Mutations in a nanobody designed against a DUF6950 domain-containing protein

The nanobody covered a surface of the target, a DUF6950 domain-containing protein from Methylocella silvestris, formed by the N-terminal helix and by strands and loops near the C terminus of the modelled sequence. All structures were generated by modelling, and effects on binding were predicted from them, not measured.

Target sequence: MTLEDYLRAAAARPFRWGECDCCLFVADWIKAVHGFDVANGWRGAYSDERGARRALVMSGGLVRLMSLRMQAHGLAPTDTPRPGDIGVVEATAGATAAIRGGRGWICKTPEGIGASPFRVIGAWSI

Starting nanobody sequence: EVQLVESGGGLVQAGGSLRLSCVASGITENSFTIAWYRQPPGNERDWVATIFDDFDISADSVKGRFTVSRDNAKNTLYLQMNSLEPEDTATYYCWDDGNKIWGQGTLVTVSS

Predicted structure:
């Protein structure tokens, strides 16, 4: 599956916490590429923003959680992310999981999918 | 402040074509992603097409019939709509994701 094909499917899908949200948007892309689920155990574990934020706090924050999950699945960090790689970026509302696009980082929000030149906090090759 | 103004809507017979324009004024560097949405009468707003800096994507229901394009010199996003069907009847909205702003919309009515 190409990044373009994935983004088309993701853009058509409604945003729902615990089913298709900013973090699961990235996990679903990794699953489309590699066939394994880095979000196993998290799907359906929360149903709103408050639940998602509490779960992230209990896990030590998004960056730490992502690092542990990437390491557990053998996905290497990178200083030079390429289109299709993934990361944690500093979005307007805080640290957010994202997919690297051509010139920016692609995020899913309740309003849809968009790219912005957010500052990268950490990135991984996939 | 960023403002989006859609135009080009109107009444058209099935099988016809229209081109919608979305003119952005006060555009900032954050306008990397601009999209078209539509809201059919009595229904929720549906995604139609999105243009990213490098490529574009469109919903399966309009793929092959609608083409999105951008003229950066004019700060304008276009939606070329061909082979229009009555089911395409909707108010079409432009969305600037980076600035989190909607246009006011332009009505397209496709008669059978």
């Amino acid at each position: 599956m190409t990044l373009e094909d994935y983004l088309r499917a993701a853009a058509a899908r409604p945003f729902r916490w615990g089913e298709c949200d900013c973090c699961l948007f990235v996990a679903d892309w990794i699953k489309a590429v590699h066939g394994f689920d880095v979000a196993n155990g998290w799907r359906g574990a929360y149903s709103d923003e408050r639940g998602a934020r509490r779960a992230l706090v209990m896990s030590g924050g998004l960056v730490r959680l992502m690092s542990l999950r990437m390491q557990a699945h053998g996905l290497a960090p990178t200083d030079t992310p390429r289109p299709g790689d993934i990361g944690v970026v500093e979005a307007t509302a805080g640290a957010t999981a994202a997919i690297r696009g051509g010139r920016g980082w692609i995020c899913k929000t309740p309003e849809g999918i968009g790219a912005s030149p957010f500052r990268v906090i950490g990135a991984w090759s996939i | 402040e960023v403002q989006l103004v859609e135009s080009g809507g109107g009444l058209v017979q099935a099988g016809g074509s229209l081109r919608l324009s979305c003119v952005a004024s006060g555009i900032t560097e954050n306008s990397f992603t601009i999209a078209w949405y539509r809201q059919p009468p009595g229904n929720e707003r549906d995604w139609v097409a999105t243009i990213f800096d490098d490529f574009d994507i469109s919903a399966d229901s309009v793929k092959g019939r609608f083409t999105v394009s951008r003229d950066n010199a004019k700060n304008t996003l276009y939606l070329q709509m061909n082979s229009l069907e009555p089911e395409d009847t909707a108010t079409y909205y432009c969305w600037d994701d980076g600035n989190k702003i909607w246009g006011q919309g332009t009505l397209v009515t496709v008669s059978s």

Numbering runs sequentially along each chain, without an antibody numbering scheme. In the starting model, binder CDR1 lay against target R103, G114 and A115. CDR2 stretched from R103 across the I113 to A115 strand to helix residues E4, L7 and R8, while CDR3 met target E111 and G114. In the binder framework, W47 rested on the helix and Y37 hydrogen-bonded to the backbone of target E111. Each candidate was made from the best design so far and compared with it.

The first candidate changed T to S at position 33 in CDR1 and was predicted to perform better than the starting design. Both side chains hydrogen-bonded to the backbone of target A115, but the close contact shifted from G114 to A115. Binder N30, F32 and D97 also gained contacts, suggesting that removal of the methyl group let the loops settle closer. The mutation was kept.

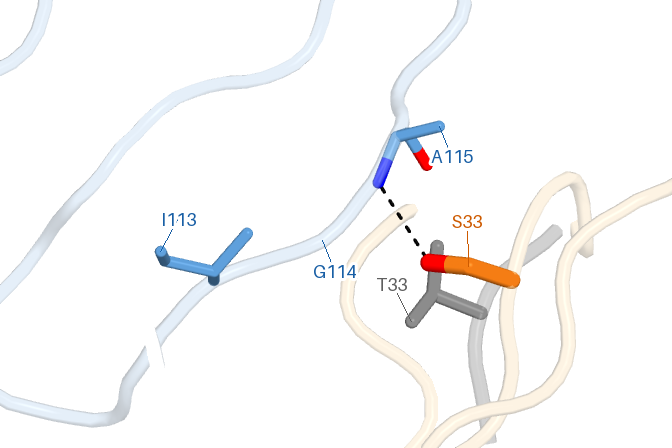
T to S at position 33 beside target I113, G114 and A115, with the old side chain gray, the new one orange and target residues blue. These views use one predicted model apiece and draw its polar contacts as dashes; the discussion ignores those that don't recur across predictions.

A candidate with S to Y at position 31 and D to T at position 97 was predicted to underperform the best design so far. In CDR1, Y31 only grazed target R103, as serine had. In CDR3, T97 remained against target G114 but lacked the aspartate's hydrogen bond to S116. That loss may have mattered, although the mutations were not tested separately. Neither was kept.

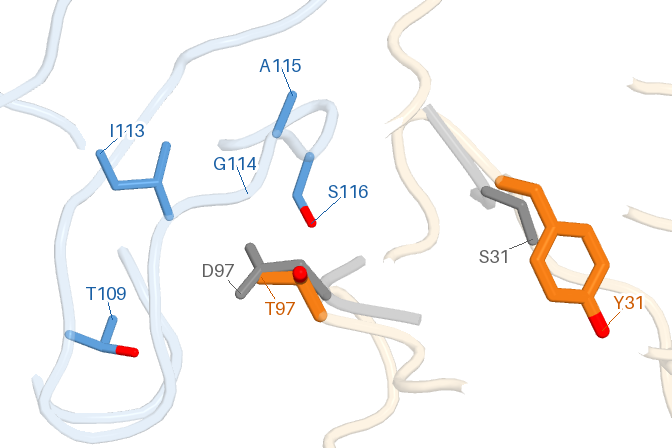
The candidate with D to T at position 97 and S to Y at position 31, shown near target T109 and I113 to S116.

With F to M at position 52 in CDR2, predicted binding resembled that of the best design so far. The ring had covered target I106, G114 and A115, whereas methionine left A115 and reached L7 and I113. A long, flexible hydrophobic chain apparently served this nonpolar patch about equally well. Phenylalanine was retained.

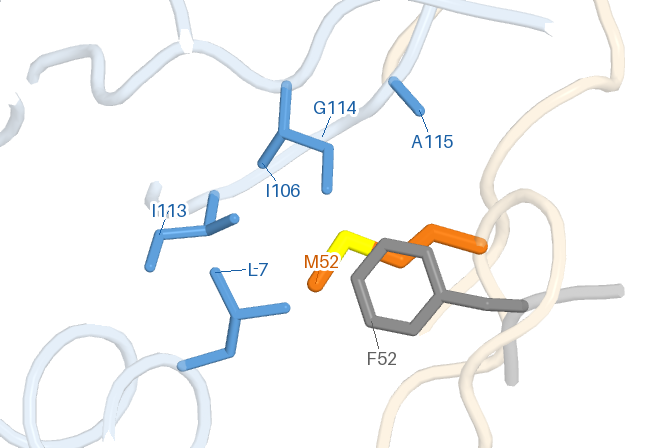
F to M at position 52 among target L7, I106, I113, G114 and A115.

For D to I at position 56 in CDR2, the computed result was a loss relative to the best design so far. Both residues made only marginal contact with target E4, so isoleucine had little surface to bury. Binder F52 lost contact with target G114, but the cause of the decline was unclear. The mutation was discarded.

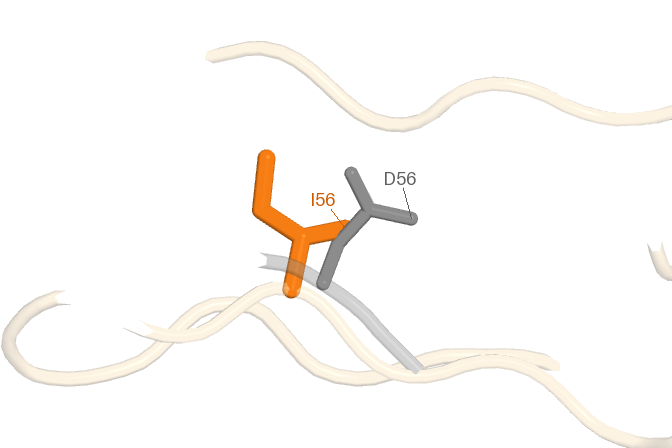
D to I at position 56, with no target residue close enough to draw.

The predicted outcome of S to G at position 58 in CDR2 was a tie with the best design so far. Either residue merely brushed target R8, suggesting that the serine side chain contributed little. Binder K63 no longer lay near the like-charged R8, without evident benefit. Serine stayed.

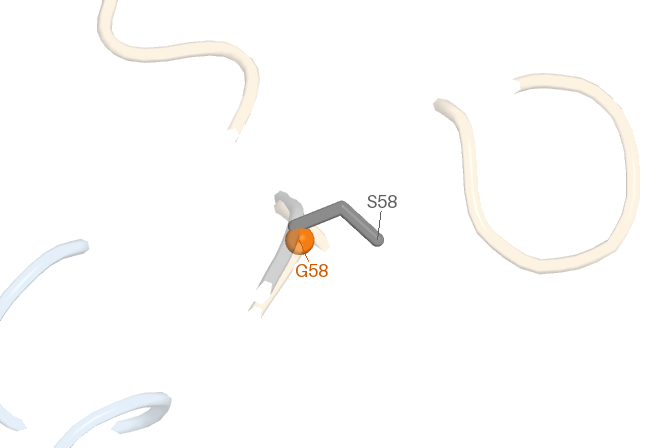
S to G at position 58, with no target residue within drawing range.

The outcome of S to H at position 33 was a large predicted loss. Serine had sat against target A115 and hydrogen-bonded to its backbone, whereas the histidine variant could not be placed reliably on the target. The ring was probably too bulky for a site so near the strand, and the mutation was dropped.

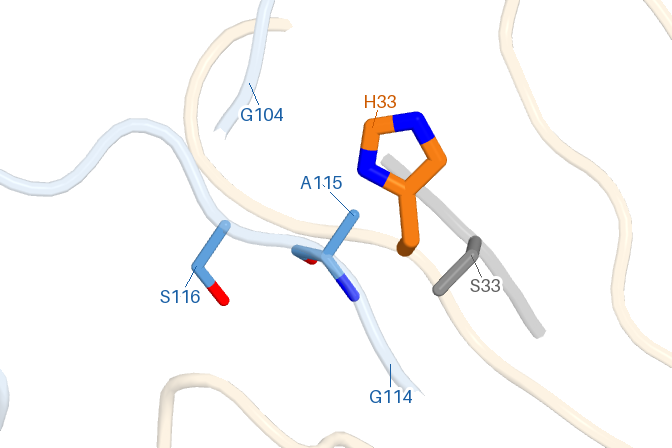
S to H at position 33 near target G104, G114, A115 and S116.

A candidate combining F to Y at position 32 with D to E at position 53 was predicted to perform better than the best design so far. In CDR1, Y32 preserved the ring's contacts with target R103, G104 and A115 to P117, adding a hydrogen bond to R103 and a backbone hydrogen bond with A115. In CDR2, E53 maintained the salt bridge to R103. Both polar groups suited an arginine neighbor, but their contributions could not be separated. Both mutations were carried forward.

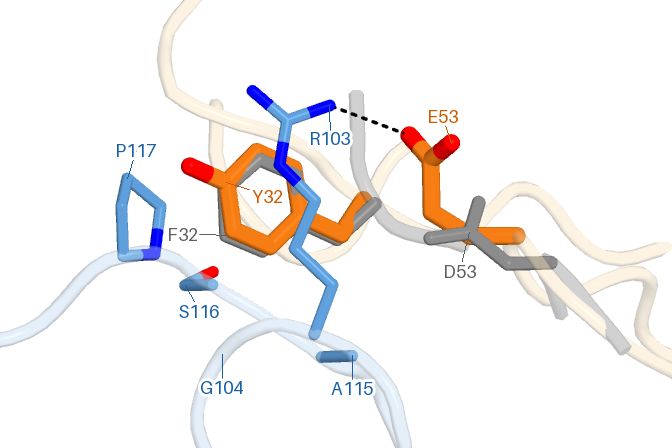
F to Y at position 32 and D to E at position 53, with target R103, G104 and A115 to P117.

The binder with Y to N at position 32 and G to L at position 98 was expected to match the best design so far. N32 stayed against target G104, A115 and S116 but gave up R103 and P117. In CDR3, where glycine had hardly reached target S116, L98 contacted both S116 and F118. The new hydrophobic contact may have offset the lost ring. Neither mutation was adopted.

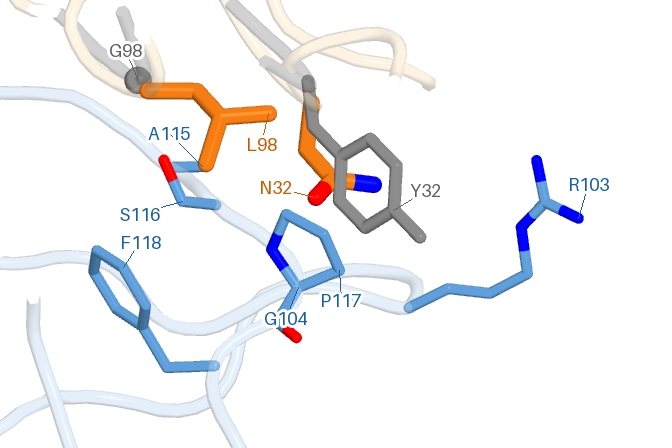
Y to N at position 32 and G to L at position 98, with target R103, G104 and A115 to F118.

With F to L at position 55 in CDR2, predicted binding trailed that of the best design so far. Phenylalanine had rested on E4 and L7 of the target helix, whereas leucine only skimmed E4. Hydrophobicity alone seemed insufficient without the ring's reach, so phenylalanine stayed.

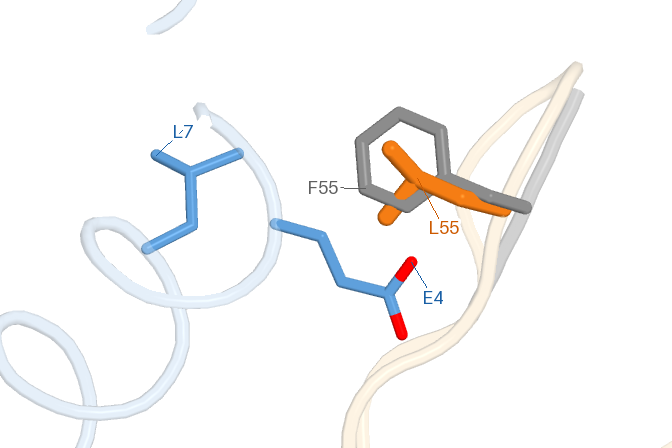
F to L at position 55 beside target E4 and L7.

For N to K at position 30 in CDR1, the computed result was parity with the best design so far. The backbone hydrogen bond from binder N30 to target S116 disappeared, and lysine brought a positive charge near target R103. Although both changes looked unfavorable, the position apparently tolerated them. The mutation was not kept.

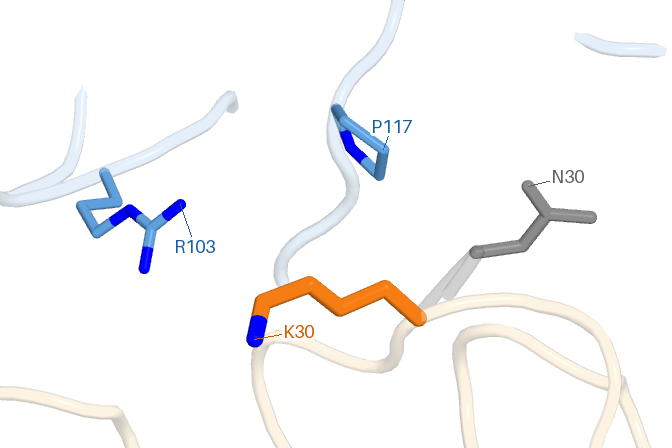
N to K at position 30 near target R103 and P117.

The predicted outcome of D to F at position 97 was a gain over the best design so far. Aspartate had contacted only target G114, whereas phenylalanine spread across T109, I113 to S116 and F118. Glycine and alanine leave a strand's face open, and a flat ring could plausibly cover it without the cost of burying a charge. The mutation was carried forward.

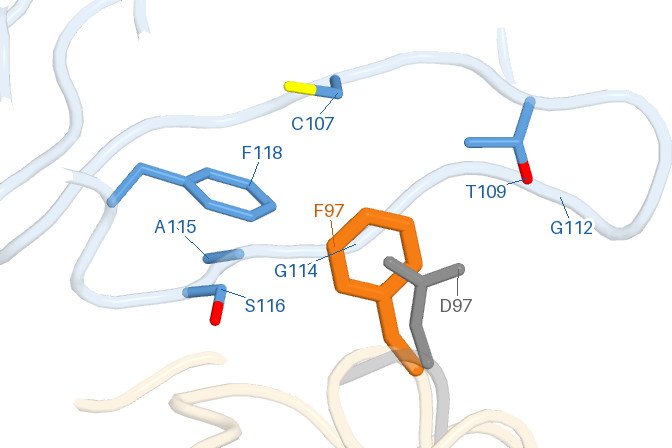
D to F at position 97 with target C107, T109, G112, G114 to S116 and F118.

The outcome of I to V at position 57 in CDR2 was a predicted loss. Isoleucine had contacted target L7 and R8, while the shorter valine met E4 and R8. Binder N30 and Y32 also lost hydrogen bonds to the target. Losing the hydrophobic contact with L7 was a plausible cause, and isoleucine was retained.

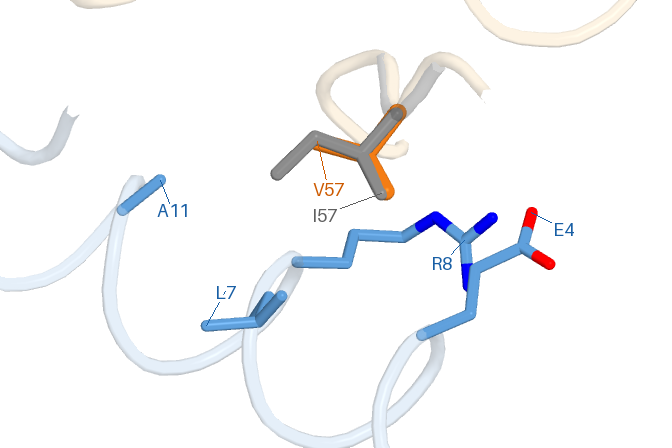
I to V at position 57 beside target E4, L7, R8 and A11.

The candidate with E to L at position 29 in CDR1 was predicted to perform better than the best design so far. Glutamate had lain at the fringe of target P117, and leucine made no consistent contact, so any benefit was probably indirect. Binder N30 shifted its hydrogen bonding from target S116 to the A115 backbone, E53 bonded to the G102 backbone, and F52 reached L7. Binder Y32 meanwhile lost its hydrogen bonds to R103 and A115, leaving the gain only partly explained. The mutation was kept.

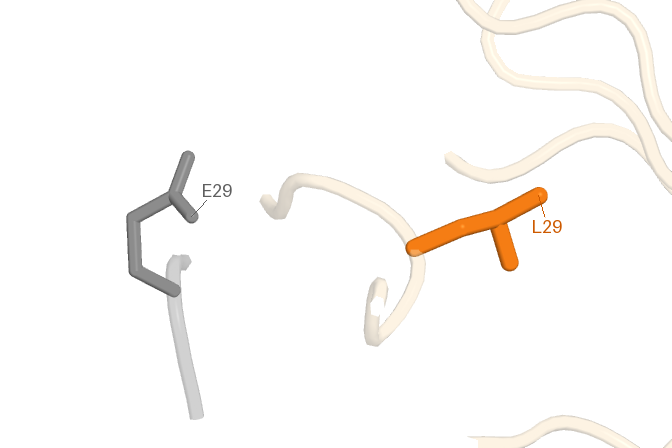
E to L at position 29, with the old binder laid onto the new pose and no target residue close enough to draw.

The binder with F to V at position 52 was predicted to underperform the best design so far. Phenylalanine had spanned target L7, I106 and A115, but valine reached only I106. Given the earlier tolerance of methionine, this patch appeared to need a long hydrophobic side chain, though not necessarily an aromatic one. Valine was rejected.

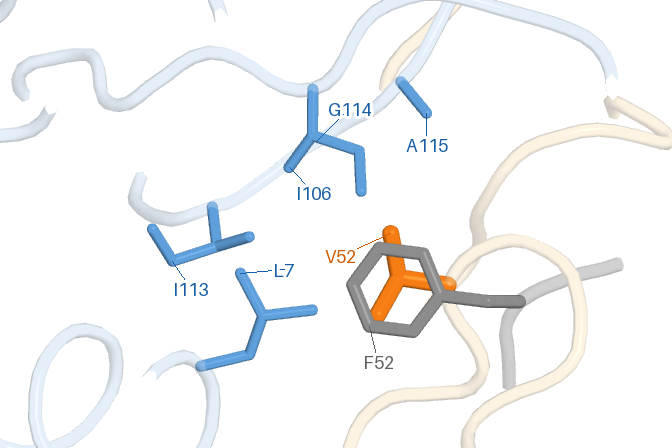
F to V at position 52 among target L7, I106 and I113 to A115.

With S to D at position 33 and F to P at position 55, predicted binding fell far behind that of the best design so far. The model gave no dependable arrangement of the complex. Aspartate may have pressed a charge against target G114 and A115, where serine had fitted, while proline removed the ring from target E4 and L7 and may have distorted CDR2. Either could have been responsible, and both were discarded.

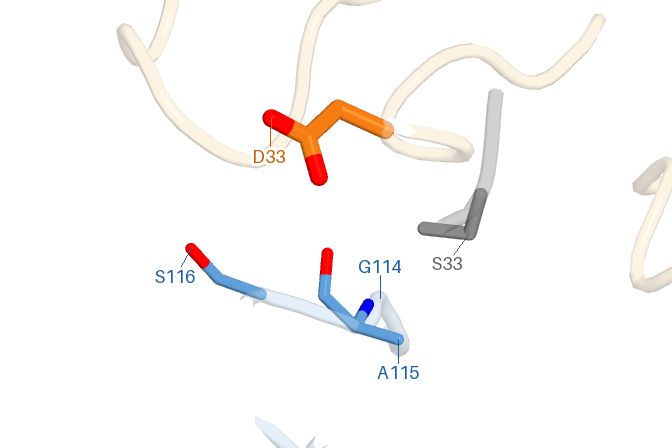
S to D at position 33 near target G114 to S116, with the variant laid onto the earlier design's pose.

For K to R at position 100 in CDR3, the computed result was level with the best design so far. Arginine preserved lysine's hydrogen bond to target T92 and lay more closely against it, while a salt bridge between binder D60 and target R8 was lost. Either long, basic side chain seemed adequate, and lysine stayed.

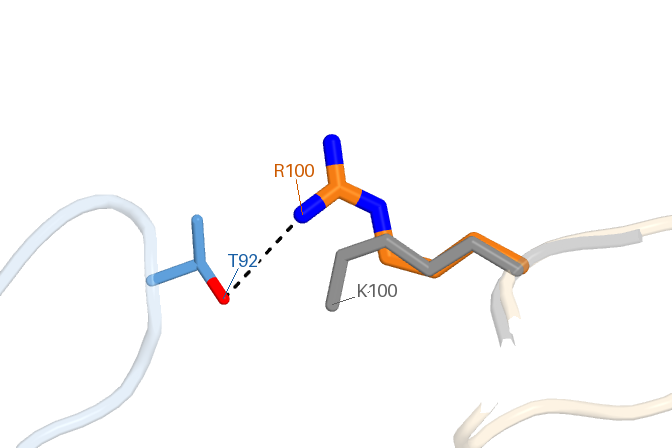
K to R at position 100 beside target T92.

The predicted outcome of Y to W at position 32 together with F to N at position 55 was a large loss relative to the best design so far. W32 kept most of tyrosine's contacts but lost target A115. N55 had no lasting contact with the target, leaving E4 and L7 without the ring. This agreed with the earlier leucine result at position 55, although tryptophan may also have contributed. Neither mutation was kept.

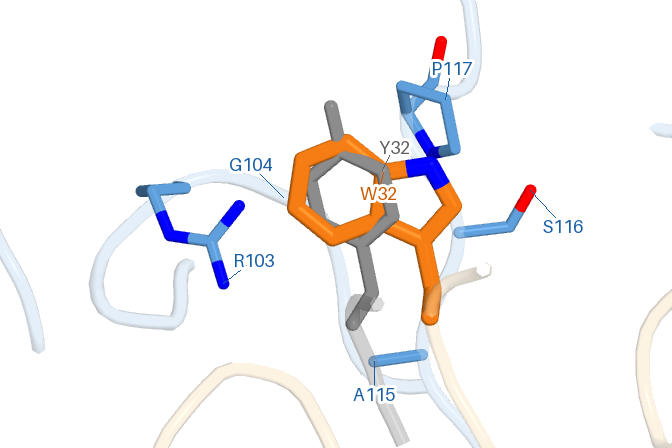
Y to W at position 32 with target R103, G104 and A115 to P117.

The outcome of F to R at position 52 was a large predicted loss. Arginine retained contact with target I106 but not L7 or A115, and binder Y32 came away from target R103 and G104. Despite its length, a charged side chain appeared poorly suited to this hydrophobic patch. The mutation was dropped.

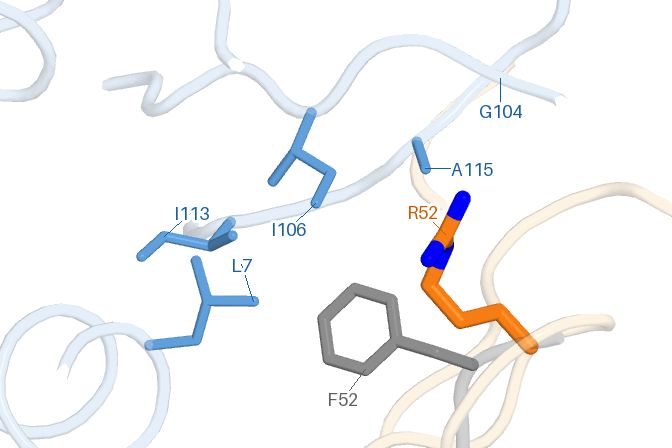
F to R at position 52 among target L7, G104, I106, I113 and A115.

The candidate with Y to R at position 32 was predicted to perform far worse than the best design so far. Arginine hydrogen-bonded to target S116 and touched P117 but abandoned R103, G104 and A115, and binder W47 lost contact with target R8 and A12. Repulsion from R103 may have compounded the loss of the ring. Tyrosine was retained.

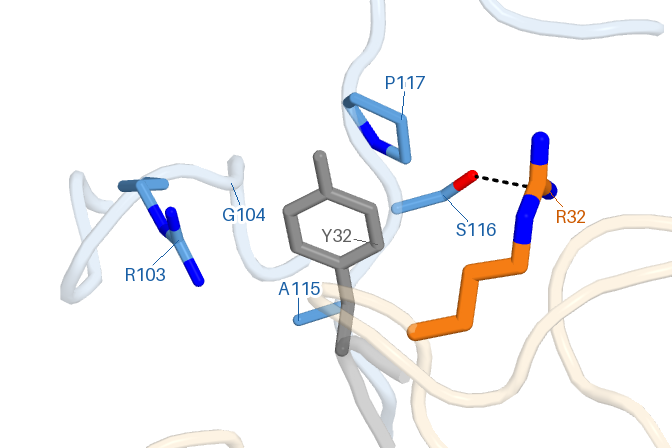
Y to R at position 32 with target R103, G104 and A115 to P117.

The best design overall carried E to L at position 29, F to Y at position 32, T to S at position 33, D to E at position 53 and D to F at position 97. It was predicted to bind far better than the starting nanobody, and its interface was modelled with confidence.

Final nanobody sequence: EVQLVESGGGLVQAGGSLRLSCVASGITLNSYSIAWYRQPPGNERDWVATIFEDFDISADSVKGRFTVSRDNAKNTLYLQMNSLEPEDTATYYCWDFGNKIWGQGTLVTVSS

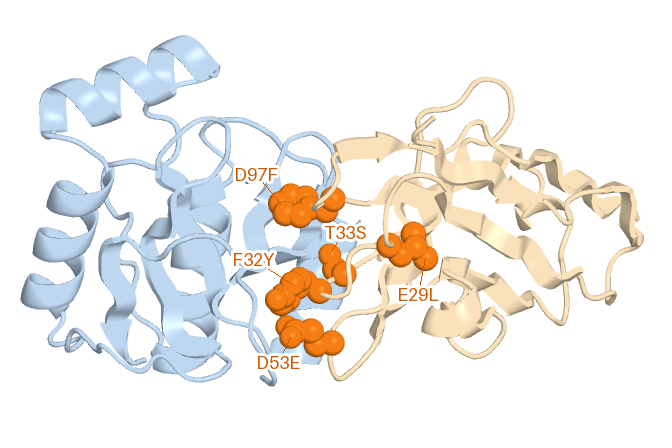
The final complex, with the target pale blue, the binder pale orange and side chains that differ from the start shown as orange spheres.

Overall, the predictions favored close coverage of the target strand around G114 and A115. This meant a small, hydrogen-bonding serine at binder position 33, a phenylalanine at 97 extending toward target F118, and a long hydrophobic residue (F or M) at 52 over target I106. Near target R103, they favored tyrosine at binder position 32 together with glutamate at 53, although asparagine at 32 was tolerated alongside leucine at 98. On the helix, they favored phenylalanine at binder position 55 and isoleucine at 57, both reaching target L7. Leucine at 29 was preferred for reasons that appeared indirect. Binder Y37, W47 and W95 also formed part of the interface but were never varied, while positions 30, 58 and 100 tolerated the substitutions tried. The predictions argued against bulk at binder position 33, arginine at 32 or 52, smaller side chains such as valine at 52 or 57 and leucine at 55, and isoleucine at the peripheral position 56.